Researcher: The target is a bacterial SRPBCC family protein.

Target sequence: MEFKTDIQINASKEKVWSVISDIENAKDNIEAIQSIEVLEQPTDGMVGLKWKETRTMFGKQATEIMWITEATENEYYQTRAESHGAIYISKLWIEENEKGSTLNMSFNGTPVTFGAKFMSAVMGWMFKNATVKALKKDLEDIKAVAET

Starting minibinder sequence: DNVEEIKKVAEEIRKALLKFVEEYLKNPTPELREEIVLTAAVLLFVEKKLKEGLPNEDNYEEKYKEMEDILDEIEGMSDEEFKEFAKKLKKYLQ

Predicted complex (target, then binder):
């Protein structure tokens, strides 16, 4: 299961990075995020930052534990979560252009268990467009903050 | 037709779920419980939608909320409640 979206932001990549890398305060920037609880703080850089995130998705609260697996300052970071028999990999990456920056997002779920494979099929059949729309809303929230 | 494919998948899921439930009732484990919770919640949601005439893709938020409500209800059961649910589920699947 794979979803991608992007948004044009009229700001430098450094400004966009300052917004997306401030994970501890993401609830102030992204409407869907209700709370962030940092569980593990790395001693150097972002890799290994682990948090519990509670967000509203389609009117329901959900809580997930996730962590940074890869990061390059001002360029990208990748997160991993494991939930209900699936492995989720998300990536945010920034590309500069003549009007500022494009912020790109990909979300990839790899179901491992039988139930997760069934759920993944249902999500693809019935909820694909709604899921992409929800991901795009997060990028719109980031855009609004970065352009202030 | 996507409806007929969904019906065929649901029948395969019912067979697999029955095996999970039978194994859980003999040898309960957290892993089997998690497998049953997700599989059962999604199956009950899909079968309900098939009875209602699976609609087009309108009202995604309401449909998603309905599915998540079923999942939350099953997931939130105590071990004792879940064991009783598993017995009822076995009967339903047979």
């Amino acid at each position: 299961m794979e979803f991608k979206t992007d948004i044009q932001i009229n700001a430098s990549k450094e400004k966009v990075w300052s917004v997306i890398s401030d994970i501890e305060n993401a609830k102030d920037n992204i409407e869907a995020i209700q709370s962030i609880e940092v569980l593990e703080q790395p001693t150097d850089g972002m890799v290994g930052l682990k948090w519990k995130e509670t967000r509203t998705m389609f009117g329901k609260q959900a809580t997930e534990i996730m962590w940074i697996t890869e990061a390059t300052e001002n360029e990208y970071y990748q997160t991993r979560a494991e939930s209900h028999g699936a492995i989720y990999i998300s990536k945010l990456w920034i590309e500069e252009n003549e009007k500022g920056s494009t912020l790109n997002m990909s979300f990839n779920g790899t179901p491992v268990t039988f139930g997760a494979k069934f759920m993944s099929a249902v999500m693809g059949w019935m909820f694909k467009n709604a899921t992409v729309k929800a991901l795009k809303k997060d990028l719109e929230d980031i855009k609004a903050v970065a352009e202030t | 037709d996507n409806v007929e494919e969904i019906k065929k998948v649901a029948e395969e899921i019912r067979k697999a779920l029955l095996k999970f439930v039978e194994e859980y009732l003999k040898n309960p484990t957290p892993e089997l419980r998690e497998e049953i919770v997700l599989t059962a919640a999604v199956l009950l949601f899909v079968e309900k939608k098939l009875k209602e005439g699976l609609p087009n893709e309108d009202n995604y938020e309401e449909k998603y909320k309905e599915m998540e409500d079923i999942l939350d209800e099953i997931e939130g059961m105590s071990d004792e409640e879940f064991k009783e649910f598993a017995k009822k589920l076995k009967k339903y699947l047979q």

All structures and binding changes discussed here are computational predictions, not measurements.

What does p.Phe45Gly do in the binder's second helix?

Modeller: Predicted binding is far weaker. Phe45 rests against target Met126 and Phe127, and with glycine the binder cannot be placed reliably. Losing the ring probably removes hydrophobic packing, and glycine may also loosen the helix. The starting design remains the parent.

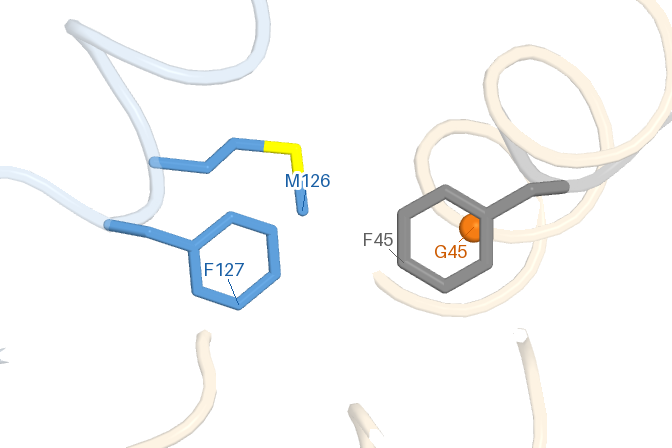
The p.Phe45Gly substitution, with the old side chain in gray, the new residue in orange, and target Met126 and Phe127 in blue. Dashes in these pictures mark polar contacts in a single prediction; the description keeps to bonds found in a majority of the models.

Researcher: What about p.Glu57Asp, in a binder loop?

Modeller: It ranks about level with the parent and is not kept. Glu57 only grazes target Asn129, and the shorter aspartate has no lasting contact. Binder Tyr60 also loses its packing against target Met126, at no evident cost.

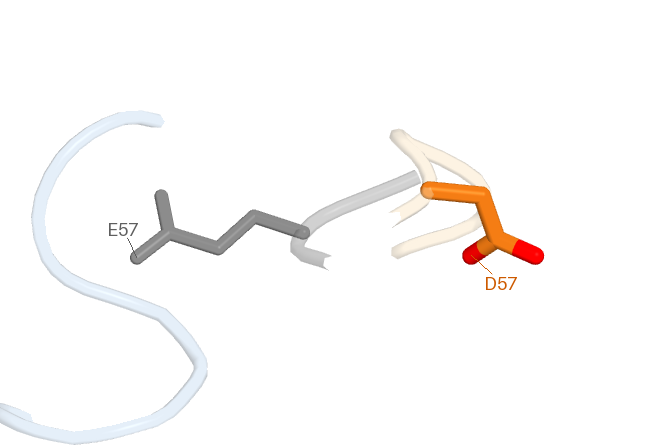
The p.Glu57Asp substitution, with the old binder superimposed on the new pose and no target residue near enough to show.

Researcher: And p.Thr39Trp, in the second helix?

Modeller: That is predicted to be severely damaging, so the parent stands. Thr39 sits against target Phe114, whereas the tryptophan design has no dependable bound arrangement. A large indole probably cannot fit where the small threonine meets the target.

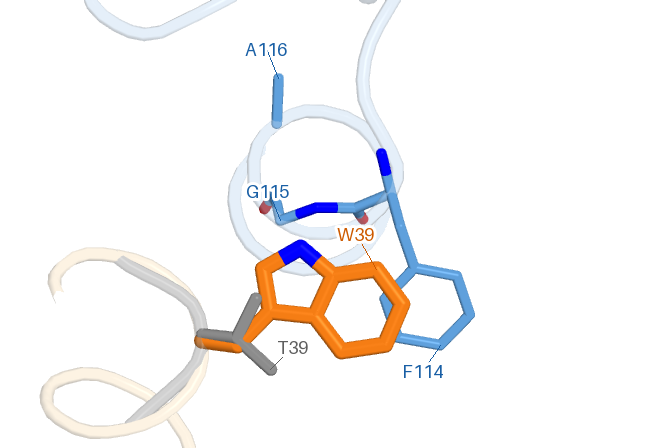
The p.Thr39Trp design overlaid on the parent's pose, beside target Phe114, Gly115 and Ala116.

Researcher: How does p.Val9Phe fare in the first helix?

Modeller: Predicted affinity increases, and this design becomes the parent. Val9 reaches only target Phe118, while phenylalanine also meets Ala121, Val122 and Trp125, plausibly covering more of that hydrophobic helix face. Its neighbours adjust too: binder Ile6 gains target Met126, binder Ala16 and Thr39 shift from target Phe114 to Phe118, and binder Ile13 leaves Phe114.

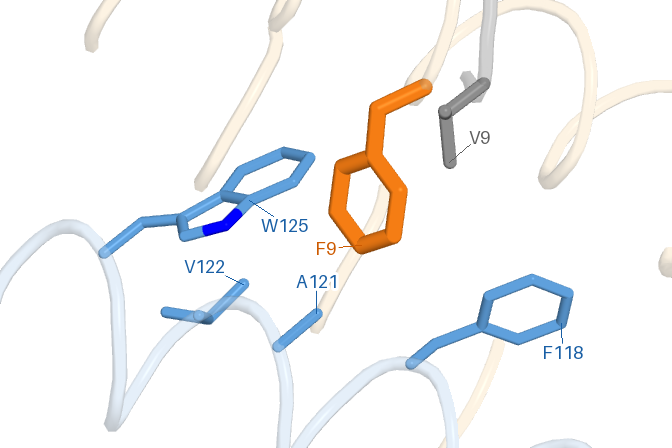
The p.Val9Phe substitution with target Phe118, Ala121, Val122 and Trp125.

Researcher: What follows from p.Val46Ala, in the second helix?

Modeller: The design ranks far lower and is dropped. Val46 lightly brushes target Val122 and Met126. Alanine holds neither, although binder Phe45 gains contact with Met126. Such faint contacts hardly explain so large a loss, so valine may also support the binder's own packing.

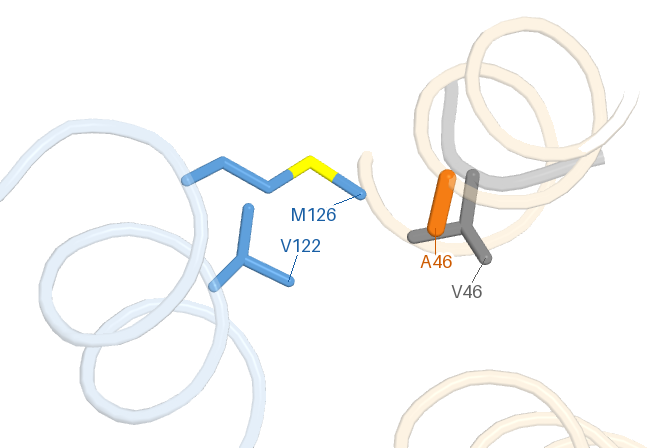
The p.Val46Ala substitution near target Val122 and Met126.

Researcher: What happens with p.Tyr60Glu, in the third helix?

Modeller: Predicted binding is stronger, and Glu60 joins Phe9 in the parent. Tyr60 lies against target Asn129 and Ala130. Glutamate keeps those partners, adds target Met126 and Phe127, and hydrogen bonds to the Asn129 side chain and the backbone of Asn129 and Ala130. A carboxylate is a good acceptor for amide hydrogens, which probably suits it to this spot.

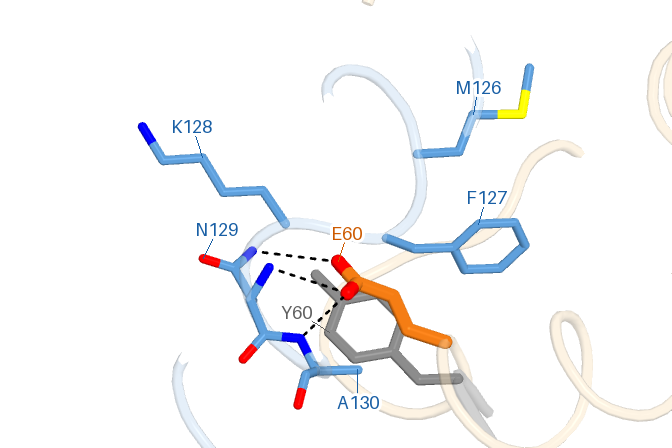
The p.Tyr60Glu substitution alongside target Met126 through Ala130.

Researcher: And p.Lys8Glu, in the first helix?

Modeller: It is predicted to be tolerated, with no real gain, so Lys8 stays. Neither side chain engages the target consistently, which is probably why reversing the charge matters little.

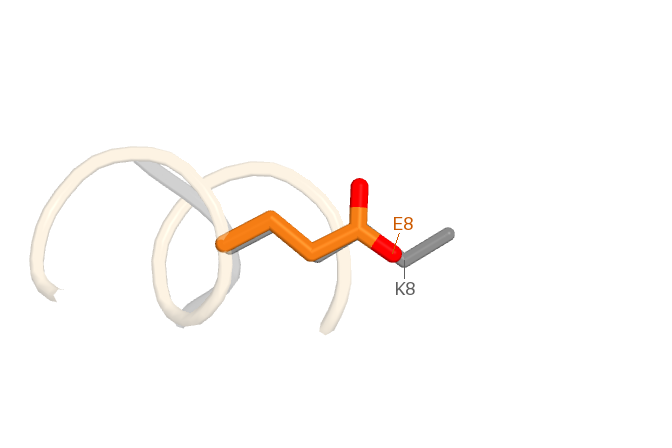
The p.Lys8Glu substitution, with no target residue close enough to draw.

Researcher: How does p.Lys63Leu compare, in the third helix?

Modeller: Predicted affinity decreases, and the parent keeps lysine. Lys63 lies against target Phe127, which leucine scarcely reaches. Lysine's long, flexible hydrocarbon stem may meet the ring in a way that a shorter, branched side chain cannot, despite being more hydrophobic.

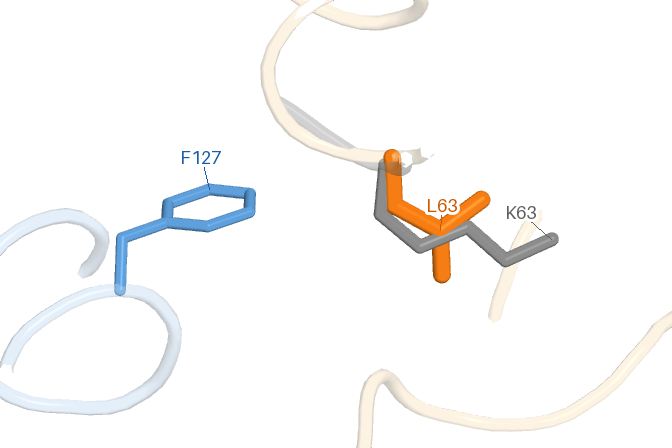
The p.Lys63Leu substitution beside target Phe127.

Researcher: What does p.Ile13Ser do in the first helix?

Modeller: Predicted binding is essentially unchanged, and the substitution is not carried forward. Ile13 contacts target Phe118, while serine contacts both Phe114 and Phe118. Binder Phe9 trades target Val122 and Trp125 for Phe114 and Lys117, and binder Ile6 trades target Met126 for Ala121. The helix seems to resettle, perhaps compensating for the smaller side chain.

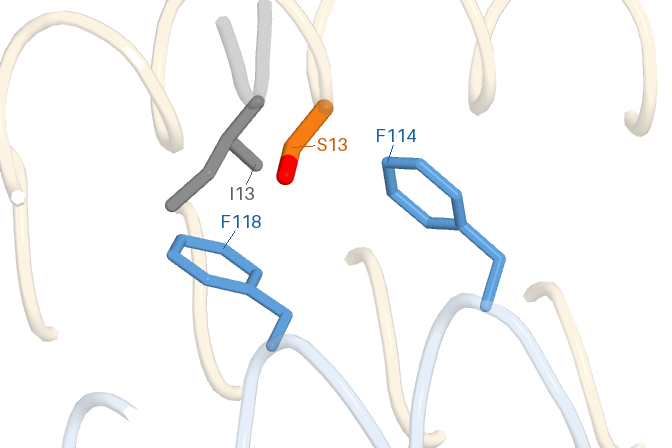
The p.Ile13Ser substitution with target Phe114 and Phe118.

Researcher: And p.Leu38Asn, in the second helix?

Modeller: This design ranks lower, so leucine stays. Leu38 nestles against target Gly115, Ala116 and Met119. Asparagine retains Gly115 and hydrogen bonds to the backbone of target His84, but gives up the others. Elsewhere, binder Phe45 gains target Val122 and Met126, binder Lys65 gains target Phe58, and binder Pro55 loses target Phe127. The new contacts apparently do not repay the lost nonpolar packing.

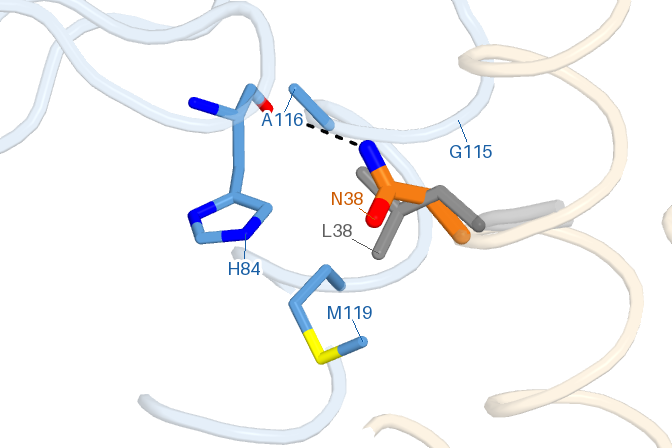
The p.Leu38Asn substitution among target His84, Gly115, Ala116 and Met119.

Researcher: What about p.Val46Trp, in the same helix?

Modeller: Predicted affinity decreases sharply, and Val46 is retained. In place of valine's light contact with target Val122 and Met126, tryptophan presses against target Phe118 and Trp125. Binder Phe9 loses Val122 and Trp125, and binder Ile6 loses Met126, suggesting that the indole crowds out the first helix. Since alanine also ranks far lower, this position seems to need an intermediate size.

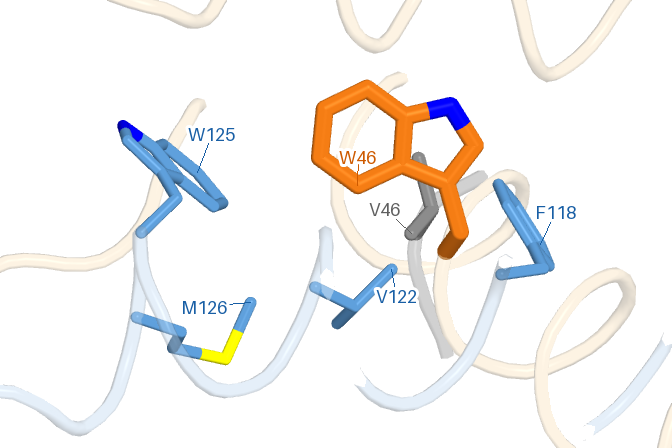
The p.Val46Trp substitution with target Phe118, Val122, Trp125 and Met126.

Researcher: How does p.Val3Ala fare, near the binder's N terminus?

Modeller: Its rank hardly moves, and the parent is unchanged. Neither residue makes a persistent target contact. Binder Glu60 loses its packing against target Ala130, with no apparent penalty.

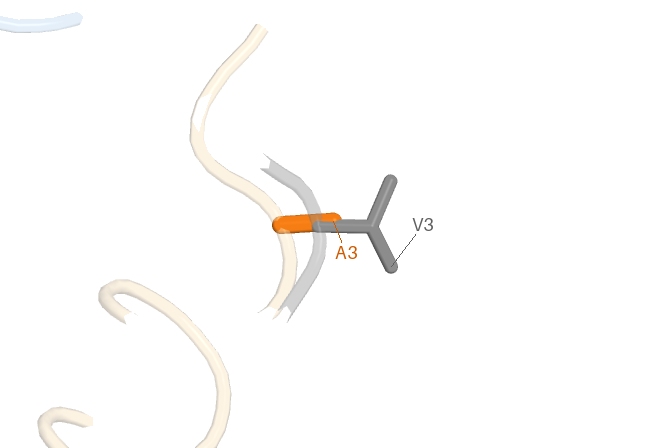
The p.Val3Ala substitution, with no target residue in drawing range.

Researcher: And p.Lys65Tyr, in the third helix?

Modeller: It is predicted to be damaging and is set aside. Lys65 touches target Lys60, and tyrosine adds target Phe58. However, binder Ile6 loses target Trp125 and binder Leu38 loses target Met119. The local gain may come at the expense of the fit elsewhere.

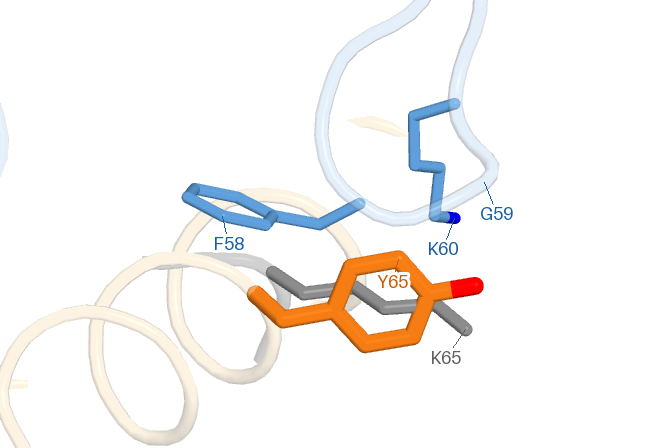
The p.Lys65Tyr substitution beside target Phe58, Gly59 and Lys60.

Researcher: What does p.Glu75Tyr do farther along that helix?

Modeller: Predicted affinity holds about steady, so Glu75 stays. Both residues hydrogen bond to target His84, and tyrosine also leans against it. Binder Glu34 gains a hydrogen bond to His84, binder Leu71 replaces Leu38 against target Met119, and binder Pro55 loses target Phe127. These exchanges may roughly cancel.

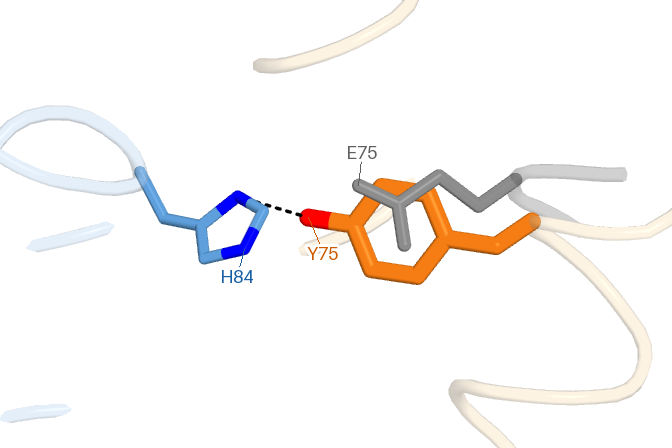
The p.Glu75Tyr substitution next to target His84.

Researcher: What about p.Glu68Met, also in the third helix?

Modeller: It is predicted to be advantageous, and the parent now carries Met68 with Phe9 and Glu60. Glutamate and methionine both rest against target Lys60, so the contacts do not explain the gain. Possibly methionine better suits the lysine's hydrocarbon stem, while binder Asp69 and Asp72 already pair with its charge.

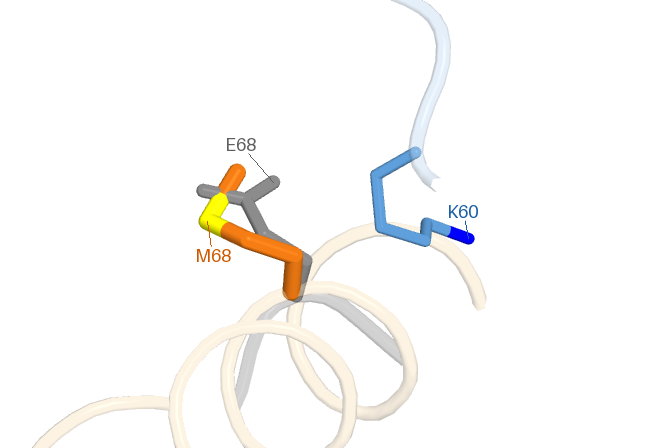
The p.Glu68Met substitution beside target Lys60.

Researcher: How does p.Glu60Asp in the binder compare?

Modeller: Predicted binding is weaker, so glutamate is kept. Glu60 spans target Met126, Phe127, Asn129 and Ala130, whereas aspartate touches only Ala130 and loses the hydrogen bonds. Target Met126 also loses binder Ile6 and Pro55 while gaining Phe45. With the charge unchanged, glutamate's extra reach is the likely difference.

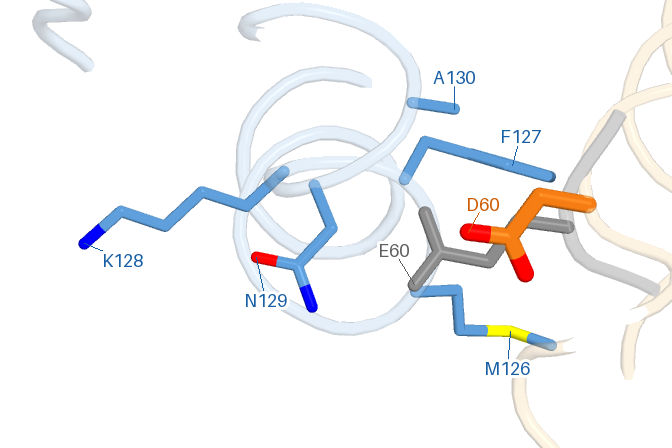
The p.Glu60Asp substitution alongside target Met126 through Ala130.

Researcher: And p.Ile6Leu, in the first helix?

Modeller: The design ranks alongside the parent and does not replace it. Ile6 contacts target Met126, while leucine contacts target Trp125, as binder Glu5 now does. Binder Phe45 takes over from Pro55 against Met126, and binder Leu38 loses target Met119. Either hydrophobic isomer seems to find a partner here.

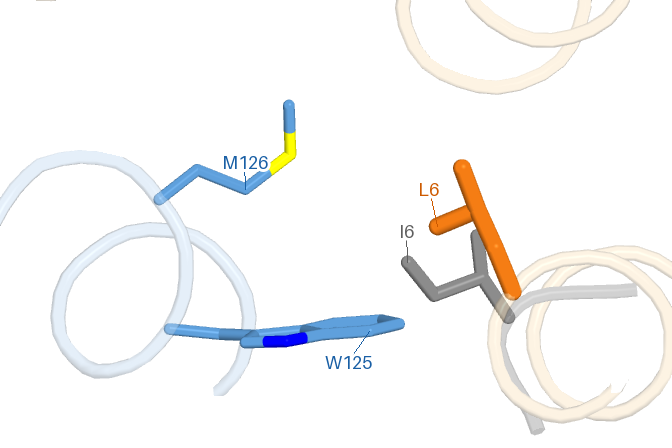
The p.Ile6Leu substitution with target Trp125 and Met126.

Researcher: What happens with p.Glu57Gln, in the loop?

Modeller: The substitution is predicted to be neutral and is not adopted. Both side chains only skim target Asn129. Together with the aspartate design, this suggests that neither the charge nor the exact length matters much here.

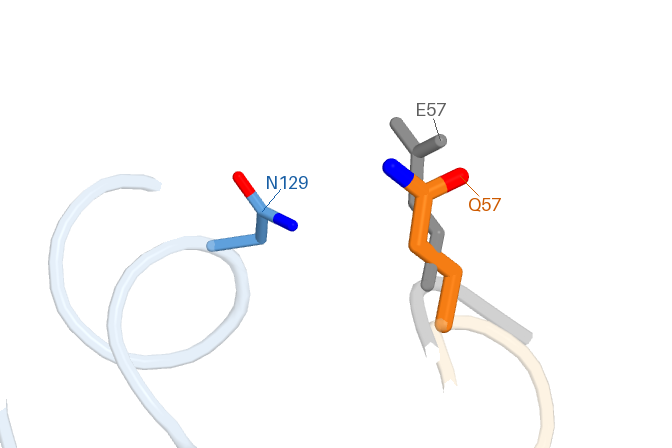
The p.Glu57Gln substitution near target Asn129.

Researcher: Which design is best overall?

Modeller: The one combining p.Val9Phe, p.Tyr60Glu and p.Glu68Met. It ranks far higher than the start, and its interface is predicted with confidence.

Final sequence: DNVEEIKKFAEEIRKALLKFVEEYLKNPTPELREEIVLTAAVLLFVEKKLKEGLPNEDNEEEKYKEMMDILDEIEGMSDEEFKEFAKKLKKYLQ

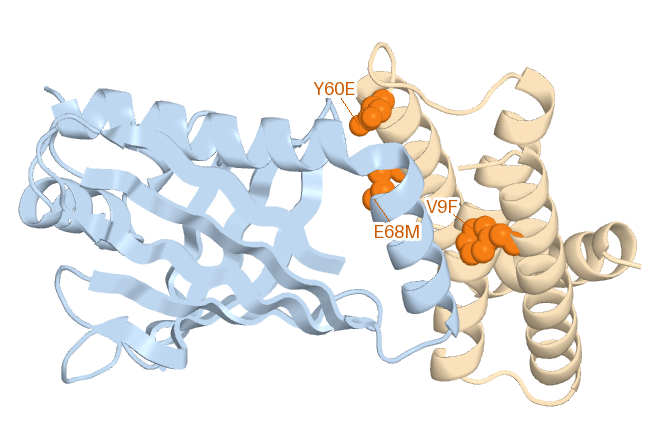
The whole final complex, with the target pale blue, the binder pale orange, and side chains that differ from the start as orange spheres.

Researcher: What does this target want from a binder?

Modeller: The predictions favor well-fitted hydrophobic cover of the target from Phe114 to Phe127. On the binder, that means phenylalanine at 9 and 45, leucine at 38, compact threonine at 39 and valine at 46, and lysine's long stem at 63.

Around that patch, they favor glutamate at binder position 60, long enough to hydrogen bond to target Asn129 and Ala130, and methionine at 68 against target Lys60. The modelled interface also has binder Glu35 bonding to the backbone of target Phe114 and Gly115, binder Tyr64 against target Phe58, Met123 and Phe127, and salt bridges from binder Asp69 and Asp72 to target Lys60, though no substitution tests these. Binder positions 3, 6, 8, 13, 57 and 75 tolerate the substitutions tried.

The predictions argue most strongly against glycine at binder position 45, tryptophan at 39, and either alanine or tryptophan at 46. They also disfavor polar asparagine at 38, tyrosine at 65, and shortening the reach of binder Glu60 or Lys63.